# Tuning a minibinder against a bacterial flavin oxidoreductase

The target is a bacterial flavin oxidoreductase, or possibly one domain of it.

Target sequence: MYLDKSAIKNIERISRINLMNSITGIKSVNLIGTIDKYNVTNLGIFSSIVHISSSPPIFGFFVRTNKKVRRDTFENILLNNEYTINHIHKSSVDKSHFTSAKFDKDVSEFKVCNFNEQYIDNFSAPFVAESHIKMGLRLKEVVDFKSNPSKLVIGEIEHIFIKEGYLDSDNVVNLEKSSSVCVAGLNTYYLASKLKKLSYARVNDLKQQKFYNKK

The binder is a 72-residue helical miniprotein.

Starting sequence: MSRKERVLVEDREKFFTFLSVAKKYPPGSEEHRKAFFEYPKAGRAVMEELGMTSKQYRKLAKALEAEWKAQQ

Modelled complex:
């Protein structure tokens, strides 16, 4: 099936939304923990975490800030520059999904979705206690876009928790052992299955491959 | 002074400190980070010691903020 720009525009609204949110494939999906100035915690589900650099360790995520979308996460980050990113274990998919429901501002998704808050010294944002792989970040930058109302929230990792046994010998996270979920679209959750682990791509190694085109 | 009274006094002091620091210093400054770490920690101690829900604590914190503003 082929769809050009005109055909895409003519797709029924809900079907178009479902296609556009899933067409890029599976994405990482995480819970983001924040806190406001009245000690009300917030927990939201996001599938837009992107790696930007390793030194310093900089990551971004997108947030919609139009008036119809819950903005508590973004406002809390601007208040105190601190937030957590927490992997979702396969056993927590349903309650993680429901953090996306529309709740009143004074309602903590930690409480209503039955997650426990975890705190560390010198960091005010709550981690998800049940999460096996989680990070504490400090806000560095917010990028606005002219093309749409989204914002890119950019932070630096200051804290990392990884449950024992979830790193391979080369420090790569083992997503099978951690049972960390990923998502396609907004609501279709997957577990990762390792297909292959390859060495760094070098031209000399390429020349030894059967598929190499010498021409 | 009882343990309950001590945590309430500490919470009020930390929150007033945070409100004053936040008026003067931007988020990300060392002063703001320190004040904002100390305040929510004191608030959690109040909730634990007094058995308050987050909703009940938020009501207390809003009352404290109104008191602080009246003193400015």
């Amino acid at each position: 099936m082929y769809l050009d720009k005109s055909a895409i525009k003519n797709i029924e609204r809900i079907s178009r939304i479902n296609l556009m949110n899933s067409i890029t494939g599976i994405k990482s999906v995480n819970l983001i923990g924040t806190i406001d100035k009245y000690n009300v915690t917030n927990l939201g589900i996001f599938s837009s975490i992107v790696h930007i650099s390793s030194s310093p360790p900089i990551f971004g995520f997108f947030v919609r800030t139009n008036k119809k979308v819950r903005r508590d996460t973004f406002e809390n980050i601007l208040l105190n520059n601190e937030y957590t990113i927490n992997h979702i274990h396969k056993s927590s998919v349903d309650k993680s999904h429901f953090t996306s429901a529309k709740f009143d501002k004074d309602v903590s998704e930690f409480k209503v979705c039955n997650f426990n808050e975890q705190y560390i010294d010198n960091f005010s944002a709550p981690f998800v206690a049940e999460s096996h792989i989680k990070m504490g970040l400090r806000l560095k930058e917010v990028v606005d876009f002219k093309s749409n109302p989204s914002k890119l929230v950019i932070g630096e990792i200051e804290h990392i928790f990884i449950k024992e046994g979830y790193l391979d010998s080369d420090n790569v996270v083992n997503l099978e052992k951690s049972s960390s979920v990923c998502v396609a679209g907004l609501n279709t959750y997957y577990l990762a299955s390792k297909l292959k682990k390859l060495s760094y791509a070098r031209v000399n190694d390429l020349k030894q491959q059967k598929f190499y085109n010498k021409k | 002074m009882s343990r309950k009274e001590r945590v309430l006094v500490e919470d009020r002091e930390k929150f007033f400190t945070f409100l004053s620091v936040a008026k003067k210093y931007p988020p990300g400054s060392e002063e703001h980070r320190k004040a904002f770490f100390e305040y929510p920690k004191a608030g959690r101690a109040v909730m634990e010691e007094l058995g308050m829900t987050s909703k009940q604590y938020r009501k207390l914190a809003k009352a404290l903020e109104a008191e602080w503003k009246a003193q400015q």

The site on the target includes a strand-and-loop segment from Ile35 to Val40, a patch from Leu78 to Glu82, a loop from Tyr119 to Ser124, and Arg138. The binder meets it mainly with its second and third helices.

Nothing here is assayed: all structures and effects on binding are model predictions. Each mutant changes one binder residue in the template, the best design so far.

## Lysine 62 to arginine

When lysine 62 becomes arginine, contact with the target should persist essentially unchanged. Both long, positive side chains reach from helix 3 to lie against target Tyr38. A salt bridge also appears between binder Arg33 and target Glu82, without evident benefit. The template stays.

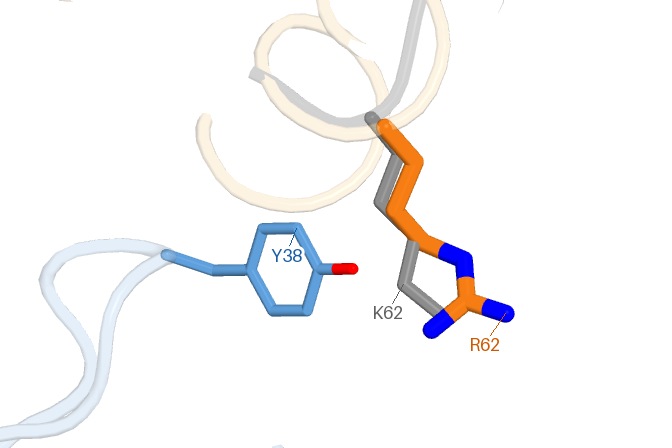
Lysine 62 to arginine beside target Tyr38, with the old side chain gray, the new one orange and target residues blue. Dashes in these pictures mark polar contacts in a single prediction; a bond that most other predictions lack is treated as absent in the text.

## Arginine 58 to alanine

In this model, changing arginine 58 to alanine appears to improve binding. The arginine on helix 3 rests against target Tyr38, Val40 and Asp106, whereas alanine only grazes the first two. A bulky, flexible residue may cost more to accommodate here than its contacts repay. Binder Arg33 again pairs with target Glu82, but that brought no gain in the previous mutant. Ala58 joins the template.

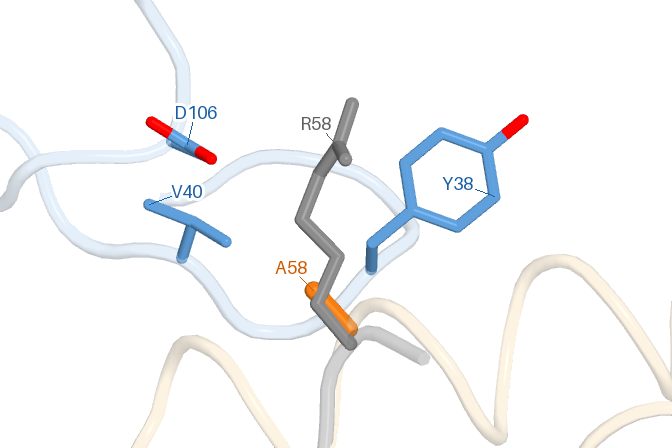
Arginine 58 to alanine, with target Tyr38, Val40 and Asp106.

## Arginine 33 to aspartate

In simulations, the arginine 33 to aspartate mutant is predicted to bind far less favorably than the template. Arg33, on helix 2, lies near the like charge of target Arg138 but forms salt bridges with target Glu82 and Glu158. Aspartate trades both for one with Arg138, probably placing its negative charge uncomfortably near the glutamates.

Binder Phe36 also gains a backbone hydrogen bond to target Ser124 but loses touch with Lys37 and Leu79, while binder Phe37 leaves target Phe123. Arg33 is kept.

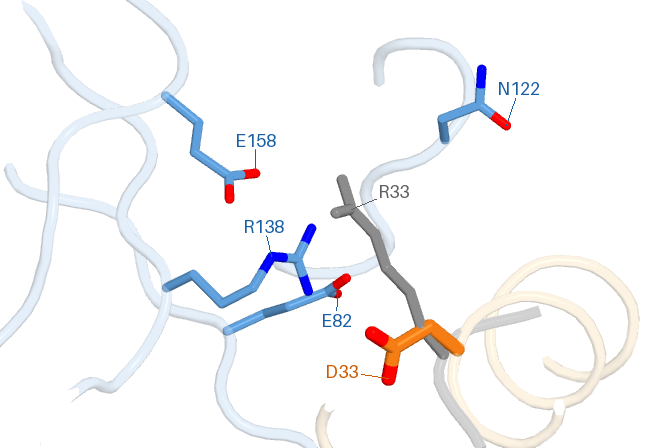
Arginine 33 to aspartate, with target Glu82, Asn122, Arg138 and Glu158.

## Lysine 62 to arginine, with Ala58

When lysine 62 to arginine is applied to the Ala58 template, binding should stay about the same. Either residue leans on target Tyr38, and no other contacts shift. Lys62 remains.

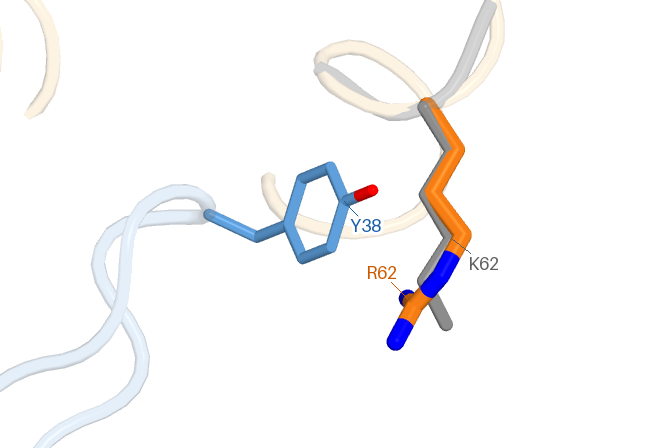
Lysine 62 to arginine, next to target Tyr38.

## Phenylalanine 37 to alanine

Changing phenylalanine 37 to alanine appears to leave the modelled binder no better or worse. The ring on helix 2 covers target Asp121, Asn122 and Phe123, while alanine scarcely reaches Asn122. Elsewhere, binder Phe15 meets target Tyr38, and binder Arg33 loses its bridge to Glu82. The ring may contribute little, or the rearrangement may compensate. The template keeps Phe37.

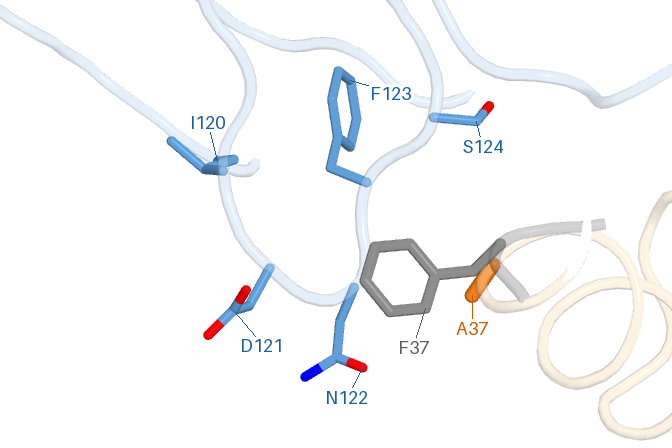
Phenylalanine 37 to alanine, along the target loop from Ile120 to Ser124.

## Serine 54 to threonine

The serine 54 to threonine mutant is predicted to bind more favorably than the template. On helix 3, serine only brushes target Val40, but threonine sits against it. The added methyl group plausibly gives valine a nonpolar partner while preserving the hydroxyl. Thr54 is carried forward with Ala58.

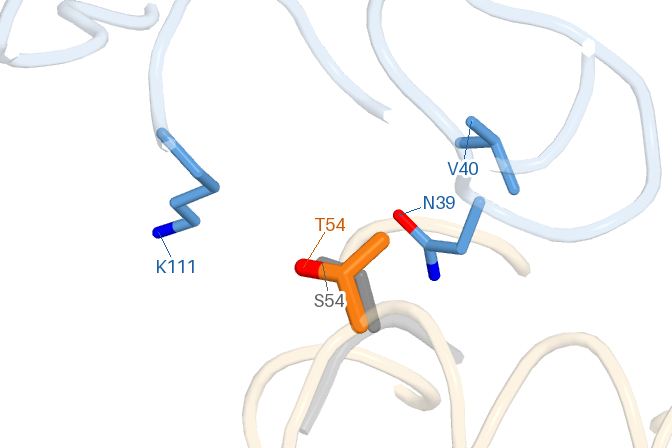
Serine 54 to threonine, with target Asn39, Val40 and Lys111.

## Arginine 33 to serine

When arginine 33 becomes serine, contact with the target should weaken. The bridges to target Glu82 and Glu158 vanish, and serine hardly reaches Arg138. Binder Pro27 gains a backbone hydrogen bond to target Asn81, apparently too little to compensate. Removing the positive charge costs less than reversing it, as expected if the acidic neighbors matter. Arg33 stays.

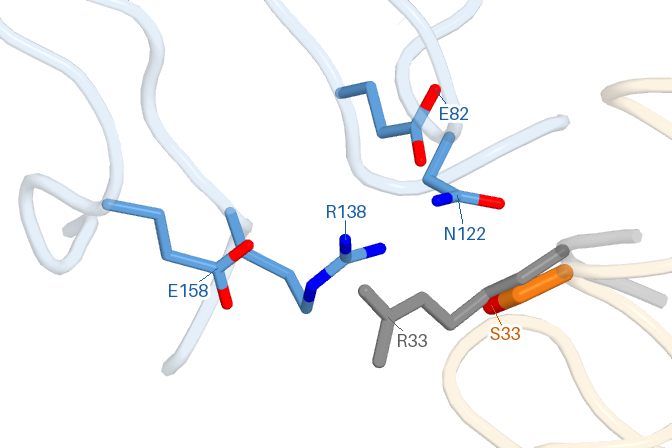
Arginine 33 to serine, with target Glu82, Asn122, Arg138 and Glu158.

## Lysine 62 to leucine

In this model, lysine 62 to leucine appears to impair binding. Leucine still touches target Tyr38, so the contacts offer no explanation. Since arginine is tolerated, length or positive charge may matter, perhaps through attraction to the tyrosine ring. Lys62 is retained.

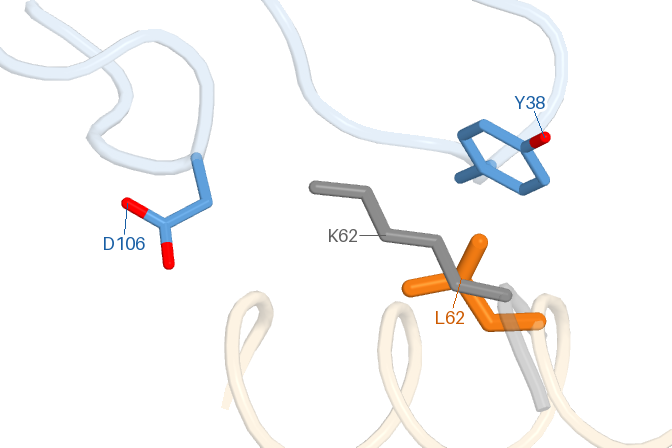
Lysine 62 to leucine, with target Tyr38 and Asp106.

## Arginine 44 to methionine

In simulations, the arginine 44 to methionine mutant is predicted to bind much less favorably than the template. Both residues extend from helix 2 to target Tyr119, and binder Tyr39 even gains packing against target Lys37. These contacts do not account for the drop. One possibility is a cation–π attraction between arginine and the tyrosine ring, which uncharged methionine cannot supply. Arg44 stays.

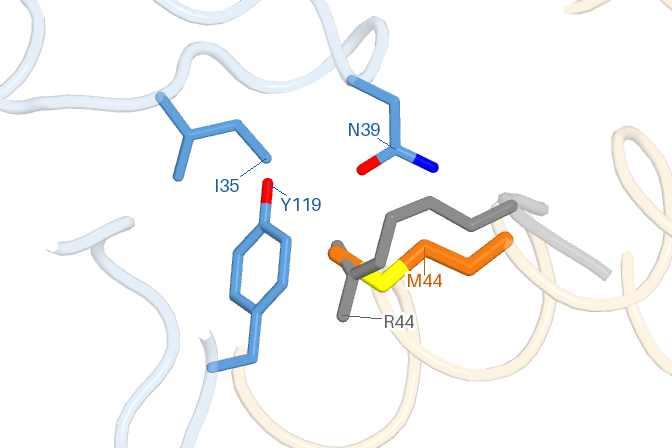
Arginine 44 to methionine, with target Ile35, Asn39 and Tyr119.

## Proline 27 to asparagine

When proline 27 becomes asparagine, binding is expected to weaken. Proline, in the loop before helix 2, nestles against target Leu79. Asparagine instead hydrogen-bonds to target Asn81 and to the backbone of Leu78 and Leu79. Polar groups must give up water to form such bonds, so more bonds need not mean a net gain. Pro27 remains.

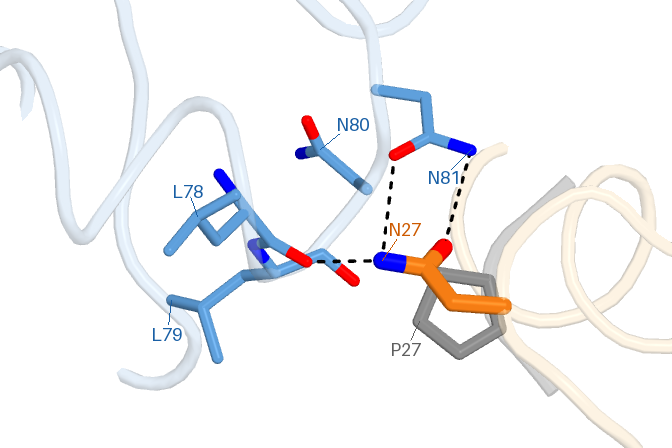
Proline 27 to asparagine, with target Leu78, Leu79, Asn80 and Asn81.

## Glutamate 65 to tyrosine

Changing glutamate 65 to tyrosine appears to leave the modelled binder worse at binding. From helix 3, glutamate forms a salt bridge with target Lys37, and both touches and hydrogen-bonds to Tyr38. Tyrosine lies against these two residues but makes neither polar interaction, which likely explains the loss. The template keeps Glu65.

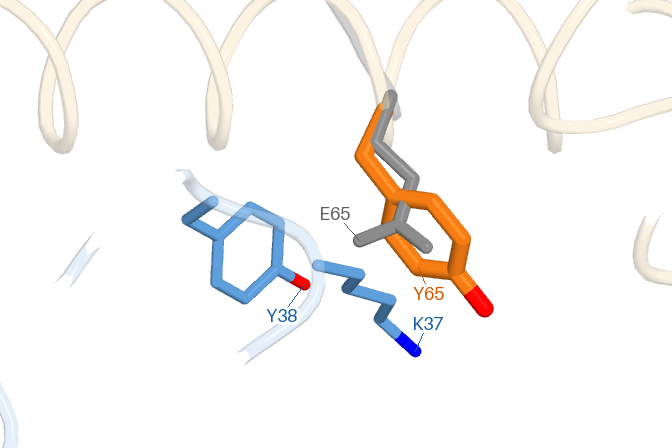
Glutamate 65 to tyrosine, with target Lys37 and Tyr38.

## Proline 40 to methionine

The proline 40 to methionine mutant is computed to bind more favorably than the template. The backbone hydrogen bond to target Asn39 survives, and the longer side chain adds packing against Ile35 and Asn39. This extra buried surface is a likely cause, though removing a proline from helix 2 may also help. Met40 joins Thr54 and Ala58 in the template.

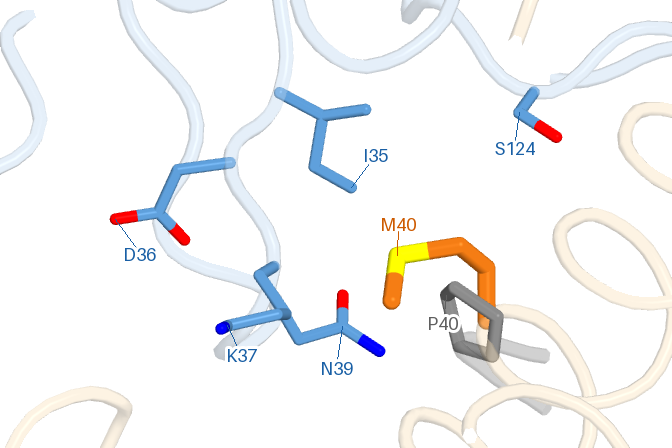
Proline 40 to methionine, with target Ile35, Asp36, Lys37, Asn39 and Ser124.

## Proline 27 to serine

When proline 27 becomes serine, predicted binding stays about level. Serine exchanges the packing against target Leu79 for hydrogen bonds to Asn81 and the Leu78 backbone. Losing proline therefore need not be costly. Serine may fit more easily than the larger asparagine, although the two are tested on different templates. Pro27 stays.

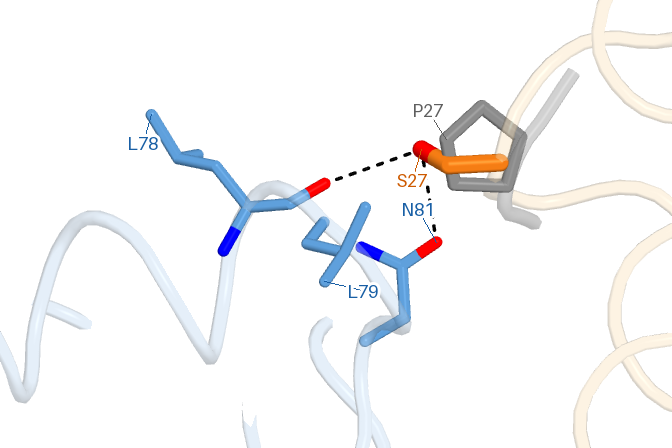
Proline 27 to serine, with target Leu78, Leu79 and Asn81.

## Arginine 44 to methionine, with Met40

On the Met40 template, arginine 44 to methionine appears to leave predicted binding far worse. Contact with target Tyr119 persists. Binder Met40 shifts its packing from target Asn39 toward Tyr119 and Ser124, and binder Lys55 reaches target Asp106. A large loss on two templates points to something specific to arginine, possibly its charge. Arg44 is kept.

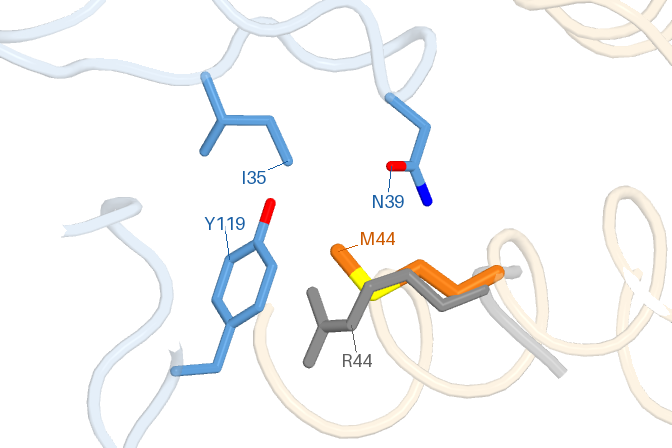
Arginine 44 to methionine, beside target Ile35, Asn39 and Tyr119.

## Phenylalanine 37 to tyrosine

In simulations, the phenylalanine 37 to tyrosine mutant is predicted to bind about as favorably as the template. Tyrosine keeps the contacts with target Asp121, Asn122 and Phe123 and adds a hydrogen bond to Asp121. Together with the alanine result, this suggests a permissive position. Phe37 remains.

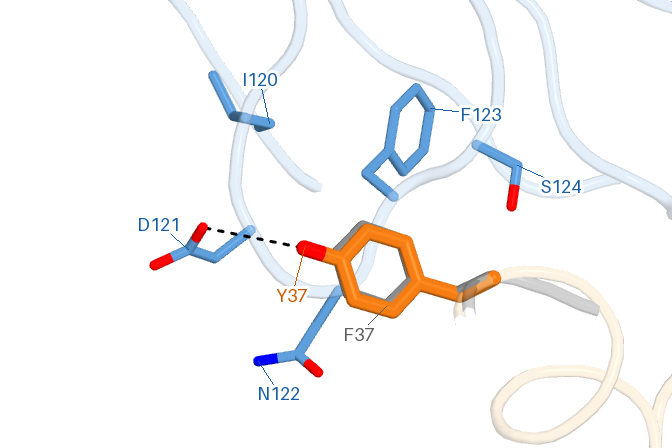
Phenylalanine 37 to tyrosine, along the target loop from Ile120 to Ser124.

## Histidine 32 to phenylalanine

When histidine 32 becomes phenylalanine, binding should be little changed. Histidine, on helix 2, only skims target Leu79. Phenylalanine settles against target Asn80, but binder Phe36 loses contact with Leu79, so gain and loss may cancel. His32 stays.

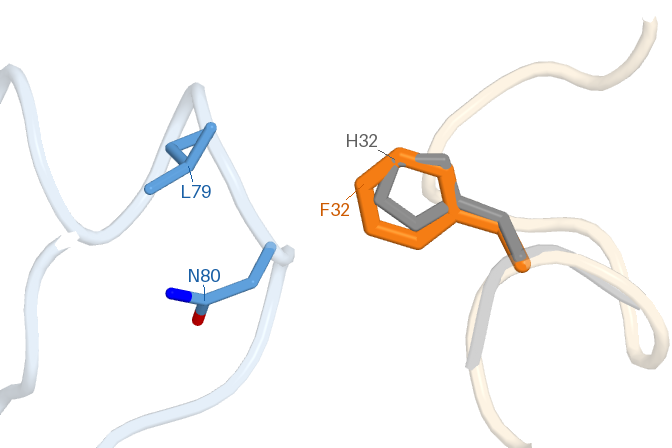
Histidine 32 to phenylalanine, with target Leu79 and Asn80.

## Glycine 28 to alanine

In this model, glycine 28 to alanine appears neither to help nor to harm binding. The loop glycine makes a backbone hydrogen bond to target Asn81, whereas alanine has only a glancing contact there. That bond seems dispensable. The template keeps Gly28.

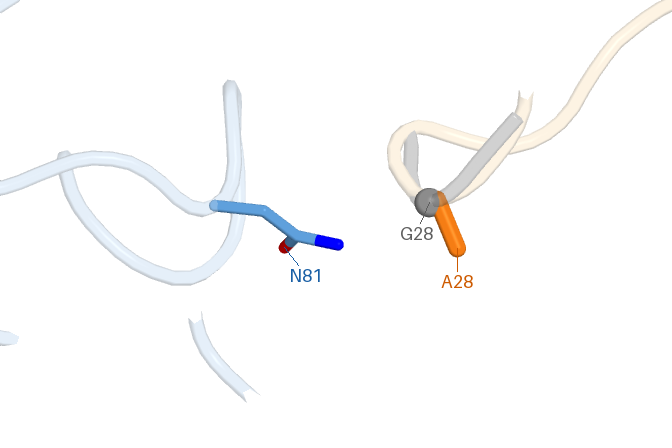
Glycine 28 to alanine, beside target Asn81.

## The final design

The best design combines arginine 58 to alanine, serine 54 to threonine and proline 40 to methionine. It is predicted to bind far better than the start, and its interface is modelled with confidence.

Final sequence: MSRKERVLVEDREKFFTFLSVAKKYPPGSEEHRKAFFEYMKAGRAVMEELGMTTKQYAKLAKALEAEWKAQQ

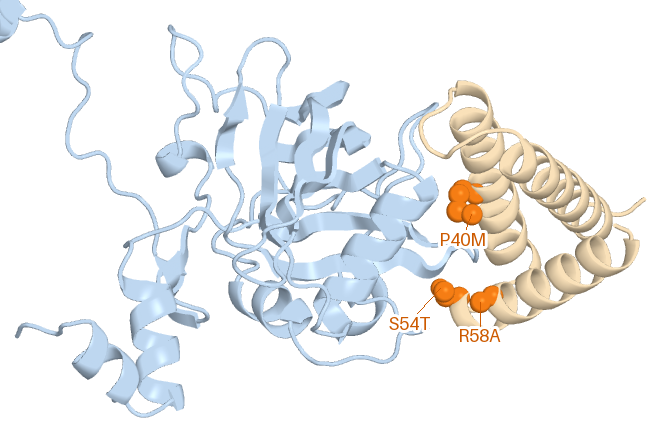
The final complex, with the target pale blue, the binder pale orange and the side chains that differ from the start as orange spheres.

## What the target wants from a binder

Along the target's Ile35 to Val40 segment, the predictions favor side chains sized to fit: methionine at binder position 40 against Ile35 and Asn39, threonine at 54 against Val40, and a small alanine at 58. Binder Phe36, Tyr39, Met47, Tyr57 and Ala61 also contact this segment at both start and finish, but their importance is untested.

The predictions also favor charge at four binder positions: arginine at 44 against target Tyr119, lysine or arginine at 62 against Tyr38, glutamate at 65 for Lys37 and Tyr38, and arginine at 33. In the final model, Arg33 hydrogen-bonds to the backbone of target Asn122 instead of bridging to the glutamates, so its exact partners are uncertain.

Binder positions 28, 32 and 37 tolerate the substitutions tried, and 27 accepts proline or serine. The predictions argue against aspartate or serine at 33, asparagine at 27, and uncharged replacements at 44, 62 and 65, even ones that still touch the same target residues.